Nanobody against a Crp-like domain: a study in interface edits

Target, the Crp-like helix-turn-helix domain-containing protein from Eubacteriales: MTLTDSSLRYLLAIHHLAQQSTEVSSLALAQAMGVTKPSVTSILTSLMKQGVIVRRRYGKIYITDRGVLYARYYDELVEKILQHFPLAGEGFTPEECYSAAVAMAVSLPAREIDEKCESLYGEDCREGS
Binder, the starting nanobody: QVQLQESGGGSVQPGGSLTLSCAASGYAVRILQMGWFRQAPGKENEGVAAINLAMNITTYADSVKGRFTISRDNAKDTVYLRMNSLKPEDTAIYYCASSPRFSVSFSKFDYWGQGTQVTVSS

The target's site joins helix residues, including Leu12, Ala13, His16, Leu17, Glu79, Leu82 and Tyr98, to a loop around Phe85 to Phe92. It is largely hydrophobic, with acidic spots at Asp75, Glu79 and Glu95. On the binder, residues 29 to 32 lie in CDR1, 52 to 59 in CDR2 and 100 to 104 in CDR3, counting sequentially along the chain. At the start, Met55 and Phe102 make the broadest contacts, while Arg72, in the framework, pairs with Glu95. Structures and binding effects here are computed, plausible perhaps, but never measured. Each step edits the baseline, the best design so far.

Problem 1: The binder edits are Leu32Asn, Asn56Asp, Ile57Tyr and Val104Ile. Leu32 packs against the target's Leu82, Ile57 against Ala13 and Leu17, and Val104 against His16; Asn56 only grazes Ala32. Does the set help?
Solution: No, it is far inferior by the score, and the baseline stays. The model finds no dependable placement, so new contacts can't be read. Polar Asn32 probably suits Leu82 poorly, but four edits share the result.

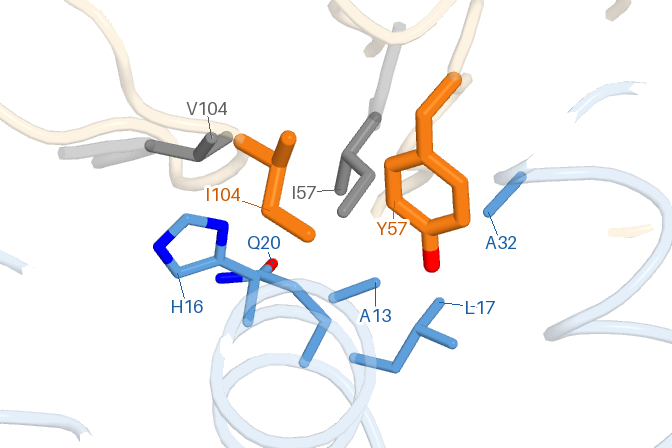
Ile57Tyr and Val104Ile near the target's Ala13, His16, Leu17, Gln20 and Ala32 (blue), with old side chains gray and new ones orange. Only one of the repeated predictions is pictured each time, with dashes for its possible hydrogen bonds; the text goes by what most predictions agree on, which may be fewer bonds.

Problem 2: Now try Arg30Trp, Ala54Val, Ile57Val and Ser103Trp. Arg30 hydrogen-bonds to the backbone of Phe85 and packs on Phe85 and Cys97. Ala54 touches Tyr98, Ile57 sits on Ala13 and Leu17, and Ser103 has only slight contacts. What follows?
Solution: The modelled interaction gets much weaker, leaving the baseline unchanged. Again the pose is unreliable. Trp30 lacks arginine's positive charge, which may matter, though the step can't isolate it.

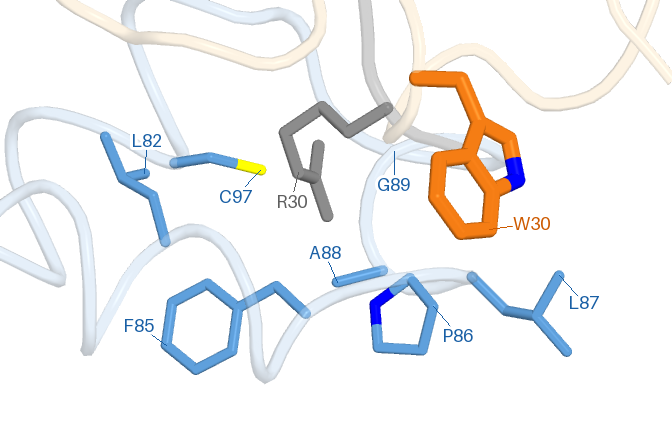
Arg30Trp, laid onto the earlier design's pose, beside target residues Leu82, Phe85, Ala88 and Cys97.

Problem 3: The edits are Ile31Val, Met55Ser, Asn56Leu and Arg101Asn. Met55 packs on Leu12, Ala13, His16 and Tyr98, and Arg101 forms a salt bridge with Glu79. Ile31 and Asn56 lie at the fringe, near Pro94 and Ala32. Is this an improvement?
Solution: This version scores far below the baseline, which is kept. No binding pose can be trusted. Serine is small and polar where methionine filled a greasy patch, and asparagine can't replace arginine's charge; either loss could contribute.

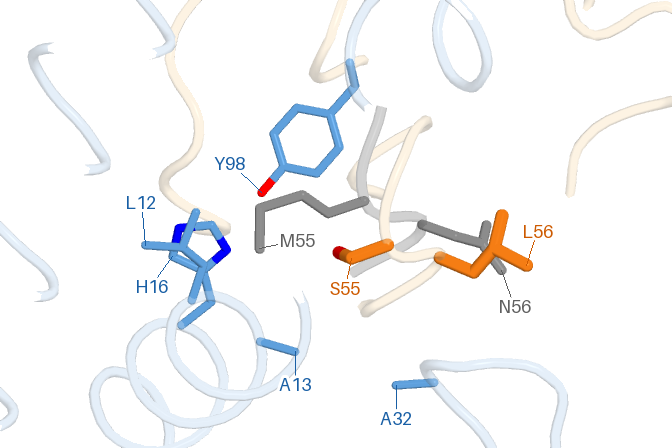
Met55Ser and Asn56Leu near target residues Leu12, Ala13, His16, Ala32 and Tyr98.

Problem 4: Two CDR3 edits come together, Arg101Glu and Ser103Pro. Arg101 is salt-bridged to Glu79; Ser103 lightly meets His16, Asp75 and Glu79. How does reversing the charge fare?
Solution: Predicted affinity is lower, so the baseline holds. Glu101 now lies close to Glu79, while Pro103 gains packing on His16. Repulsion between like charges is a likely cause, though the proline's share is unknown.

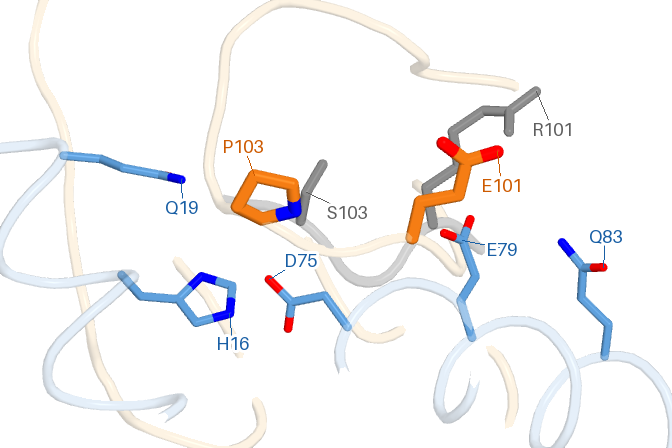
Arg101Glu and Ser103Pro near target residues His16, Asp75 and Glu79.

Problem 5: Ile31Tyr, Met55Ser, Phe102Ser and Val104Tyr are made at once. Ile31 brushes Pro94, Met55 covers Leu12, Ala13, His16 and Tyr98, and Val104 packs on His16. Phe102 spans Asp75, Val78, Glu79, Leu82 and Tyr98, with a backbone hydrogen bond to Glu79. Can the interface take it?
Solution: It can't: the modelled interface deteriorates severely, and the baseline remains. The placement is lost. Two serines replace the two broadest hydrophobic contacts, a plausible reason, though the tyrosines may also count.

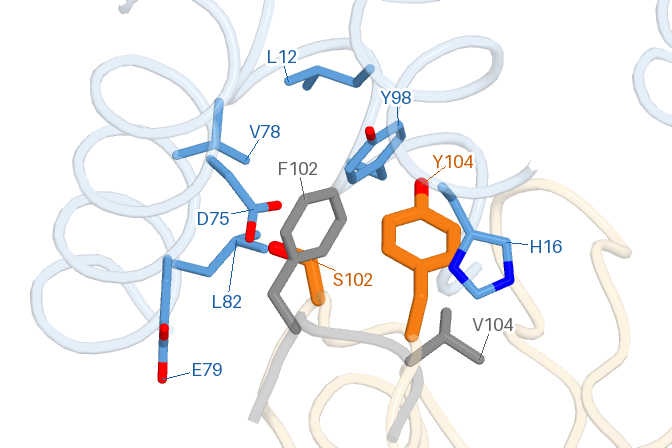
Phe102Ser and Val104Tyr near target residues His16, Val78, Glu79, Leu82 and Tyr98.

Problem 6: In CDR2, the edits are Asn56Thr and Thr59Asn. Asn56 has a marginal contact with Ala32, and Thr59 hydrogen-bonds to Gln20 and packs on it. Do these modest polar swaps matter?
Solution: Strikingly, they leave the design far inferior by the score, and it is set aside. With no trustworthy pose, the contacts don't explain why.

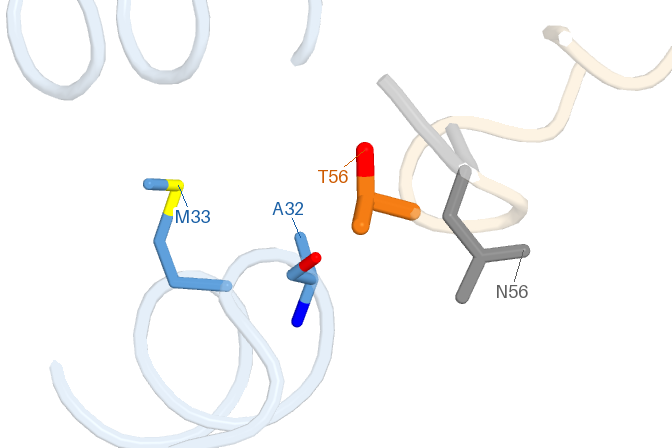
Asn56Thr, laid onto the earlier design's pose, near target residues Ala32 and Met33.

Problem 7: Ile31Met, Leu32Met, Ala54Asn and Ile57Leu are combined. The old residues touch, in turn, Pro94 (slightly), Leu82, Tyr98, and Ala13 with Leu17. Are these near-relatives tolerated?
Solution: Predicted affinity is much lower, and the baseline carries on. The model gives no clear docking. Three edits keep hydrophobic side chains and one brings in a polar amide, but nothing shows which is at fault.

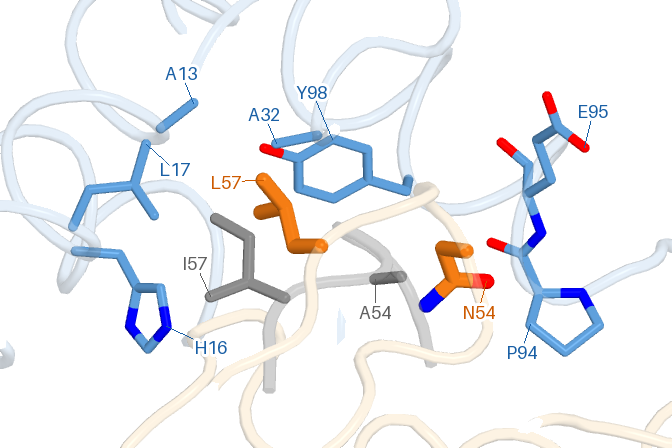
Ile57Leu and Ala54Asn near target residues Ala13, Leu17, Pro94 and Tyr98.

Problem 8: The pair is Ala54Leu and Phe102Lys. Ala54 packs on Tyr98; Phe102 reaches Asp75, Val78, Glu79, Leu82 and Tyr98, and its backbone bonds to Glu79. Might a lysine serve near those acids?
Solution: The variant scores well below the baseline and is dropped. Its pose is too uncertain to show contacts. Lysine's charge probably sits badly against Val78 and Leu82, although Leu54 may also be to blame.

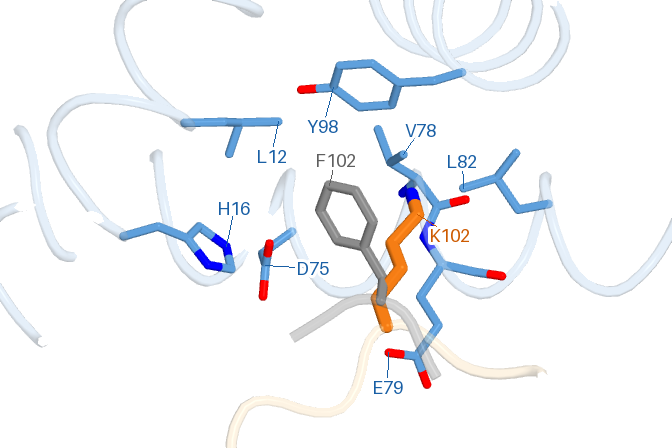
Phe102Lys, laid onto the earlier design's pose, near target residues Asp75, Val78, Glu79, Leu82 and Tyr98.

Problem 9: Asn56Asp is joined by Ser103Arg. Asn56 makes faint contact with Ala32, and Ser103 with His16, Asp75 and Glu79. Does a positive charge beside two acids pay off?
Solution: Not here: the modelled interaction gets far weaker, and the baseline is retained. Arg103 looks suited by charge, yet the predicted pose falls apart, and the contacts offer no explanation.

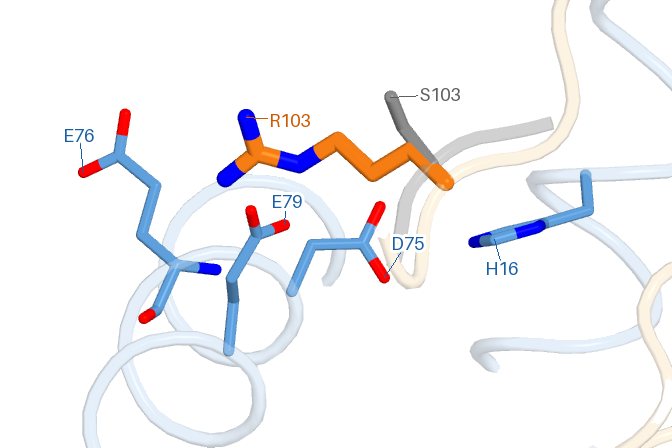
Ser103Arg near target residues His16, Asp75, Glu76 and Glu79.

Problem 10: Ala54Asn returns, now with Thr58Arg. Ala54 packs on Tyr98, while Thr58 scarcely meets Gln20. What does the pair do?
Solution: The modelled interface deteriorates greatly, so neither edit is kept. No firm pose emerges. A polar side chain at 54 may be unwelcome, but Arg58 could equally be responsible.

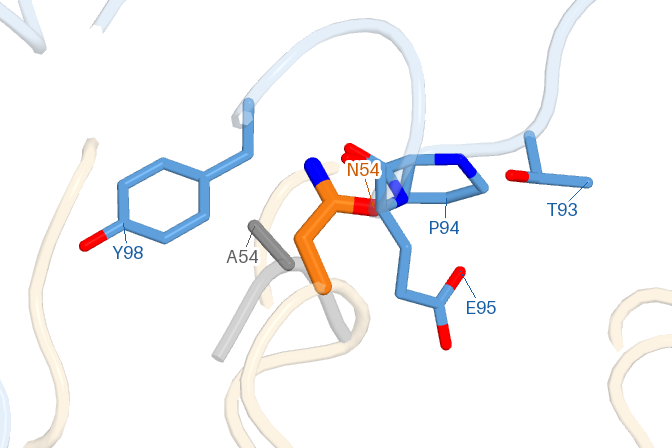
Ala54Asn, laid onto the earlier design's pose, near target residues Pro94, Glu95 and Tyr98.

Problem 11: The edits are Leu53Lys, Ala54Asn, Thr59Pro and Phe102Leu. Leu53 packs on Pro94, Ala54 on Tyr98, and Thr59 bonds to Gln20. Phe102 has its wide contacts from Asp75 to Tyr98. Does this set do better?
Solution: By the score it is far inferior, and the baseline persists. Once more, no stable pose is predicted. Proline has no hydroxyl to replace threonine's, one possible loss among four edits.

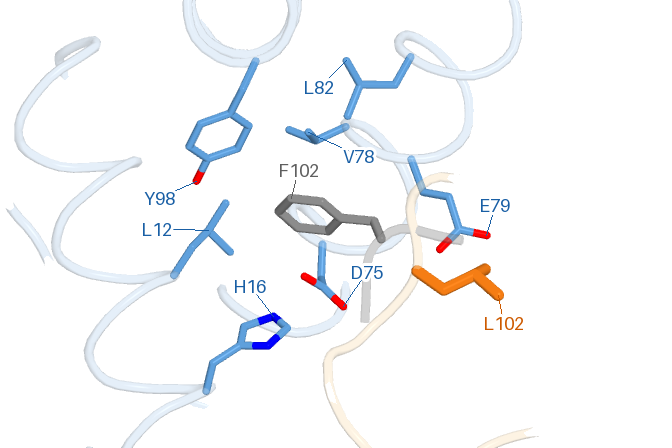
Phe102Leu, laid onto the earlier design's pose, near target residues Asp75, Val78, Glu79, Leu82 and Tyr98.

Problem 12: Phe102Leu is tried again, this time with Leu32Tyr. Leu32 packs on Leu82 alone; Phe102 covers Asp75, Val78, Glu79, Leu82 and Tyr98. How does this pair compare?
Solution: It is superior by the score, and both edits enter the baseline. Tyr32 packs on Leu82, Pro94 and Cys97, while Leu102 keeps all but Asp75 and retains its backbone bond to Glu79. Pro100 gains a backbone hydrogen bond to Gln83. Tyrosine's larger aromatic surface probably helps, though the edits aren't separated.

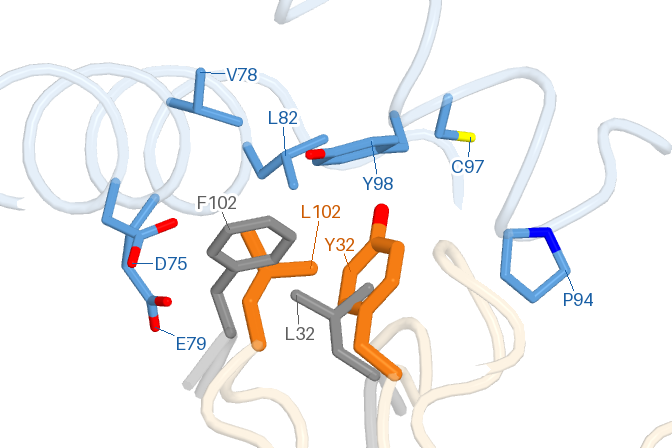
Phe102Leu and Leu32Tyr near target residues Val78, Glu79, Leu82, Pro94, Cys97 and Tyr98.

Problem 13: On the new baseline, the edits are Met55Trp and Pro100Thr. Met55 now packs on His16 and Tyr98, and Pro100 has its backbone bond to Gln83. Does a big aromatic at 55 help?
Solution: Predicted affinity is lower, and the baseline stays. Trp55 keeps both contacts and adds a hydrogen bond to Tyr98, but Thr100 loses the bond to Gln83. That loss may outweigh the gain.

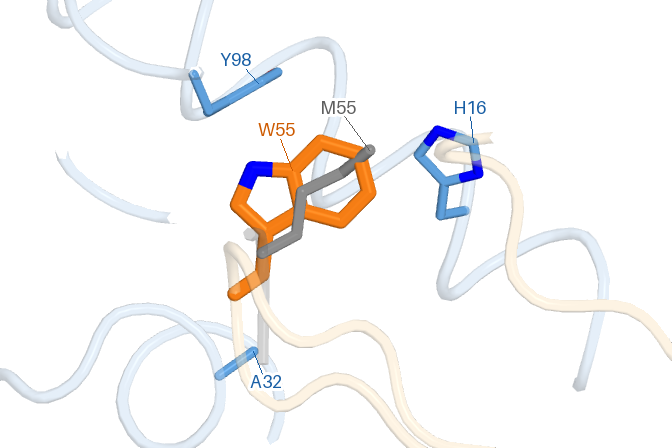
Met55Trp near target residues His16, Ala32 and Tyr98.

Problem 14: Arg30Phe and Leu102Lys are paired. Arg30 packs on Ala88 and Pro94 and bonds to the backbone of Phe92; Leu102 packs on Val78, Glu79, Leu82 and Tyr98. What becomes of them?
Solution: The result scores far below the baseline and is rejected. Phe30 packs on Leu82, Pro94 and Cys97, partly where Tyr32 had been. Lys102 gains a salt bridge with Asp75 but leaves the hydrophobic patch, which probably costs more than the new charge pair returns.

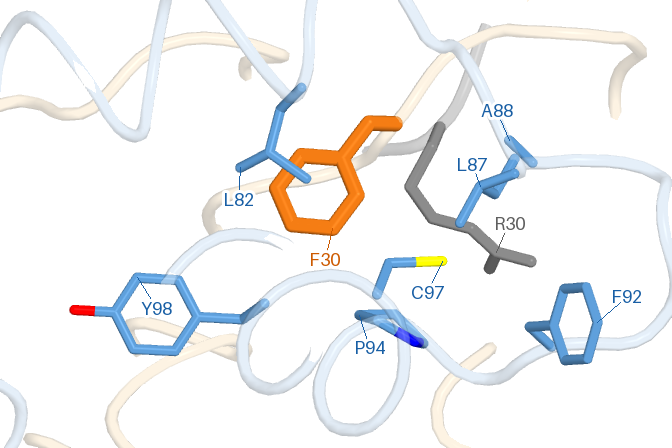
Arg30Phe near target residues Leu82, Ala88, Phe92, Pro94 and Cys97.

Problem 15: Thr59Ser and Arg101Gly trim two side chains. Thr59 bonds to Gln20 and packs on it; Arg101 is salt-bridged to Glu79. Can the design spare them?
Solution: The modelled interaction gets weaker, so the baseline is unaltered. Ser59 still packs on Gln20 without the hydrogen bond, Gly101 hardly meets Glu79, and Leu102 loses its backbone bond there. Glycine has no charge to offer Glu79, a likely part of the cost.

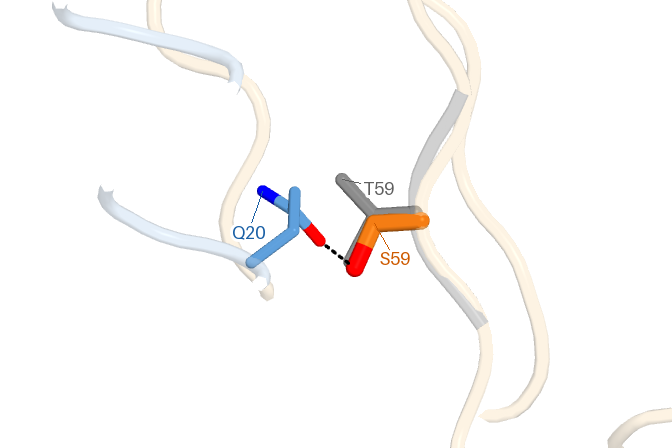
Thr59Ser beside the target's Gln20.

Problem 16: Ala54Val, Ile57Leu, Thr59Val and Pro100Leu come together. Ala54 packs on Tyr98, Ile57 on Ala13 and Leu17; Thr59 bonds to Gln20, and Pro100 to Gln83. Is more grease an advantage?
Solution: The modelled interface deteriorates, and the baseline survives. Val54 adds Pro94 and Glu95, and Leu57 adds His16, but the bonds to Gln20 and Gln83 vanish. Valine has no hydroxyl for Gln20, so lost polar contacts may explain the drop.

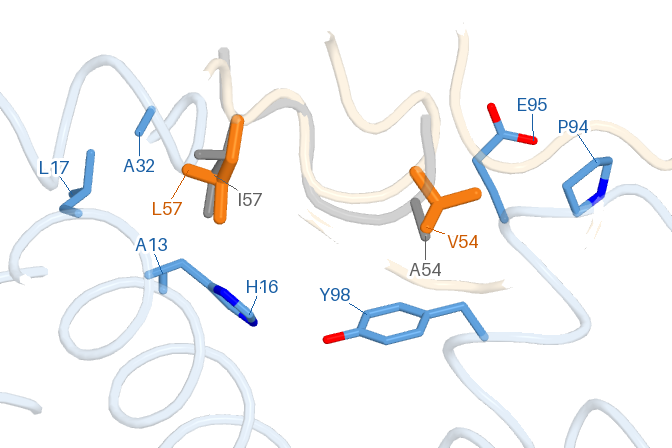
Ile57Leu and Ala54Val near target residues Ala13, His16, Leu17, Pro94 and Tyr98.

Problem 17: The edits are Val29Ser, Asn52Leu, Ala54Ile and Met55Phe. Val29 just meets Ala88, Asn52 has no lasting contact, Ala54 packs on Tyr98, and Met55 on His16 and Tyr98. Where does this lead?
Solution: It scores above the baseline, and all four edits are adopted. Ser29 bonds to the backbone of Gly89, Leu52 packs on His16, and Ile54 stays on Tyr98. Phe55 reaches Leu12, Ala13, His16, Ala32, Met33 and Tyr98. Its aromatic bulk probably suits this hydrophobic patch, but the credit is shared.

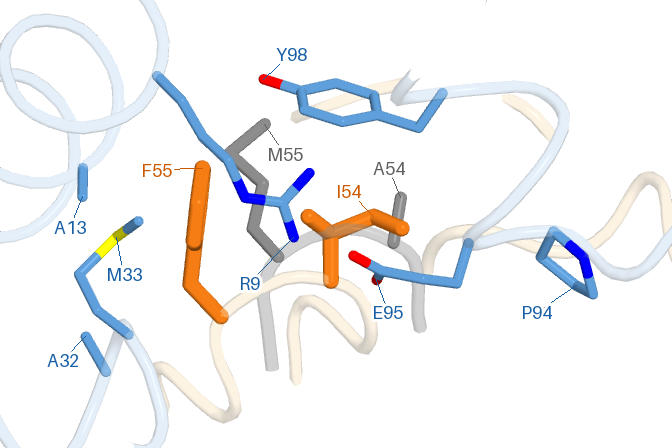
Met55Phe and Ala54Ile near target residues Ala13, Ala32, Met33, Pro94 and Tyr98.

The best design overall is this last one, with Val29Ser, Leu32Tyr, Asn52Leu, Ala54Ile, Met55Phe and Phe102Leu. It scores far above the start, though its modelled interface is only moderately certain.
Best design: QVQLQESGGGSVQPGGSLTLSCAASGYASRIYQMGWFRQAPGKENEGVAAILLIFNITTYADSVKGRFTISRDNAKDTVYLRMNSLKPEDTAIYYCASSPRLSVSFSKFDYWGQGTQVTVSS

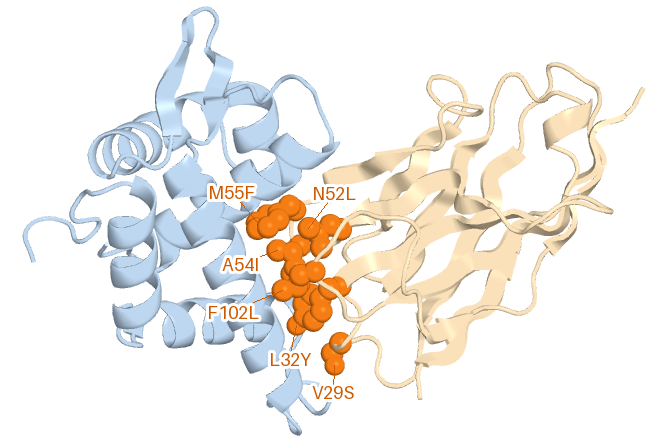
The whole final complex, target pale blue and binder pale orange, with side chains that differ from the start as orange spheres.

What does this target want from a binder? The predictions favor hydrophobic side chains at 55 and 102, facing the patch from Leu12 to His16 and the one formed by Val78, Leu82 and Tyr98. Phe55 and Leu102 sit in the best design; serine at either position, or lysine at 102, appears only in steps that fail badly. Tyrosine at 32 suits Leu82 and Pro94. At 54, isoleucine is accepted, whereas asparagine is in three heavy losses, always with other edits. Keep isoleucine at 57, since every replacement tried there belongs to a losing set. Polar anchors matter too: threonine at 59 for Gln20, and arginine at 101 for Glu79, where a negative charge is best avoided. Ser29 offers a further bond to the loop at Gly89. Edits at 56 and 103 never appear in a winning step, even when their contacts are slight, so leaving them alone is the cautious choice. Because every step joins several edits, these remain leanings, not proofs.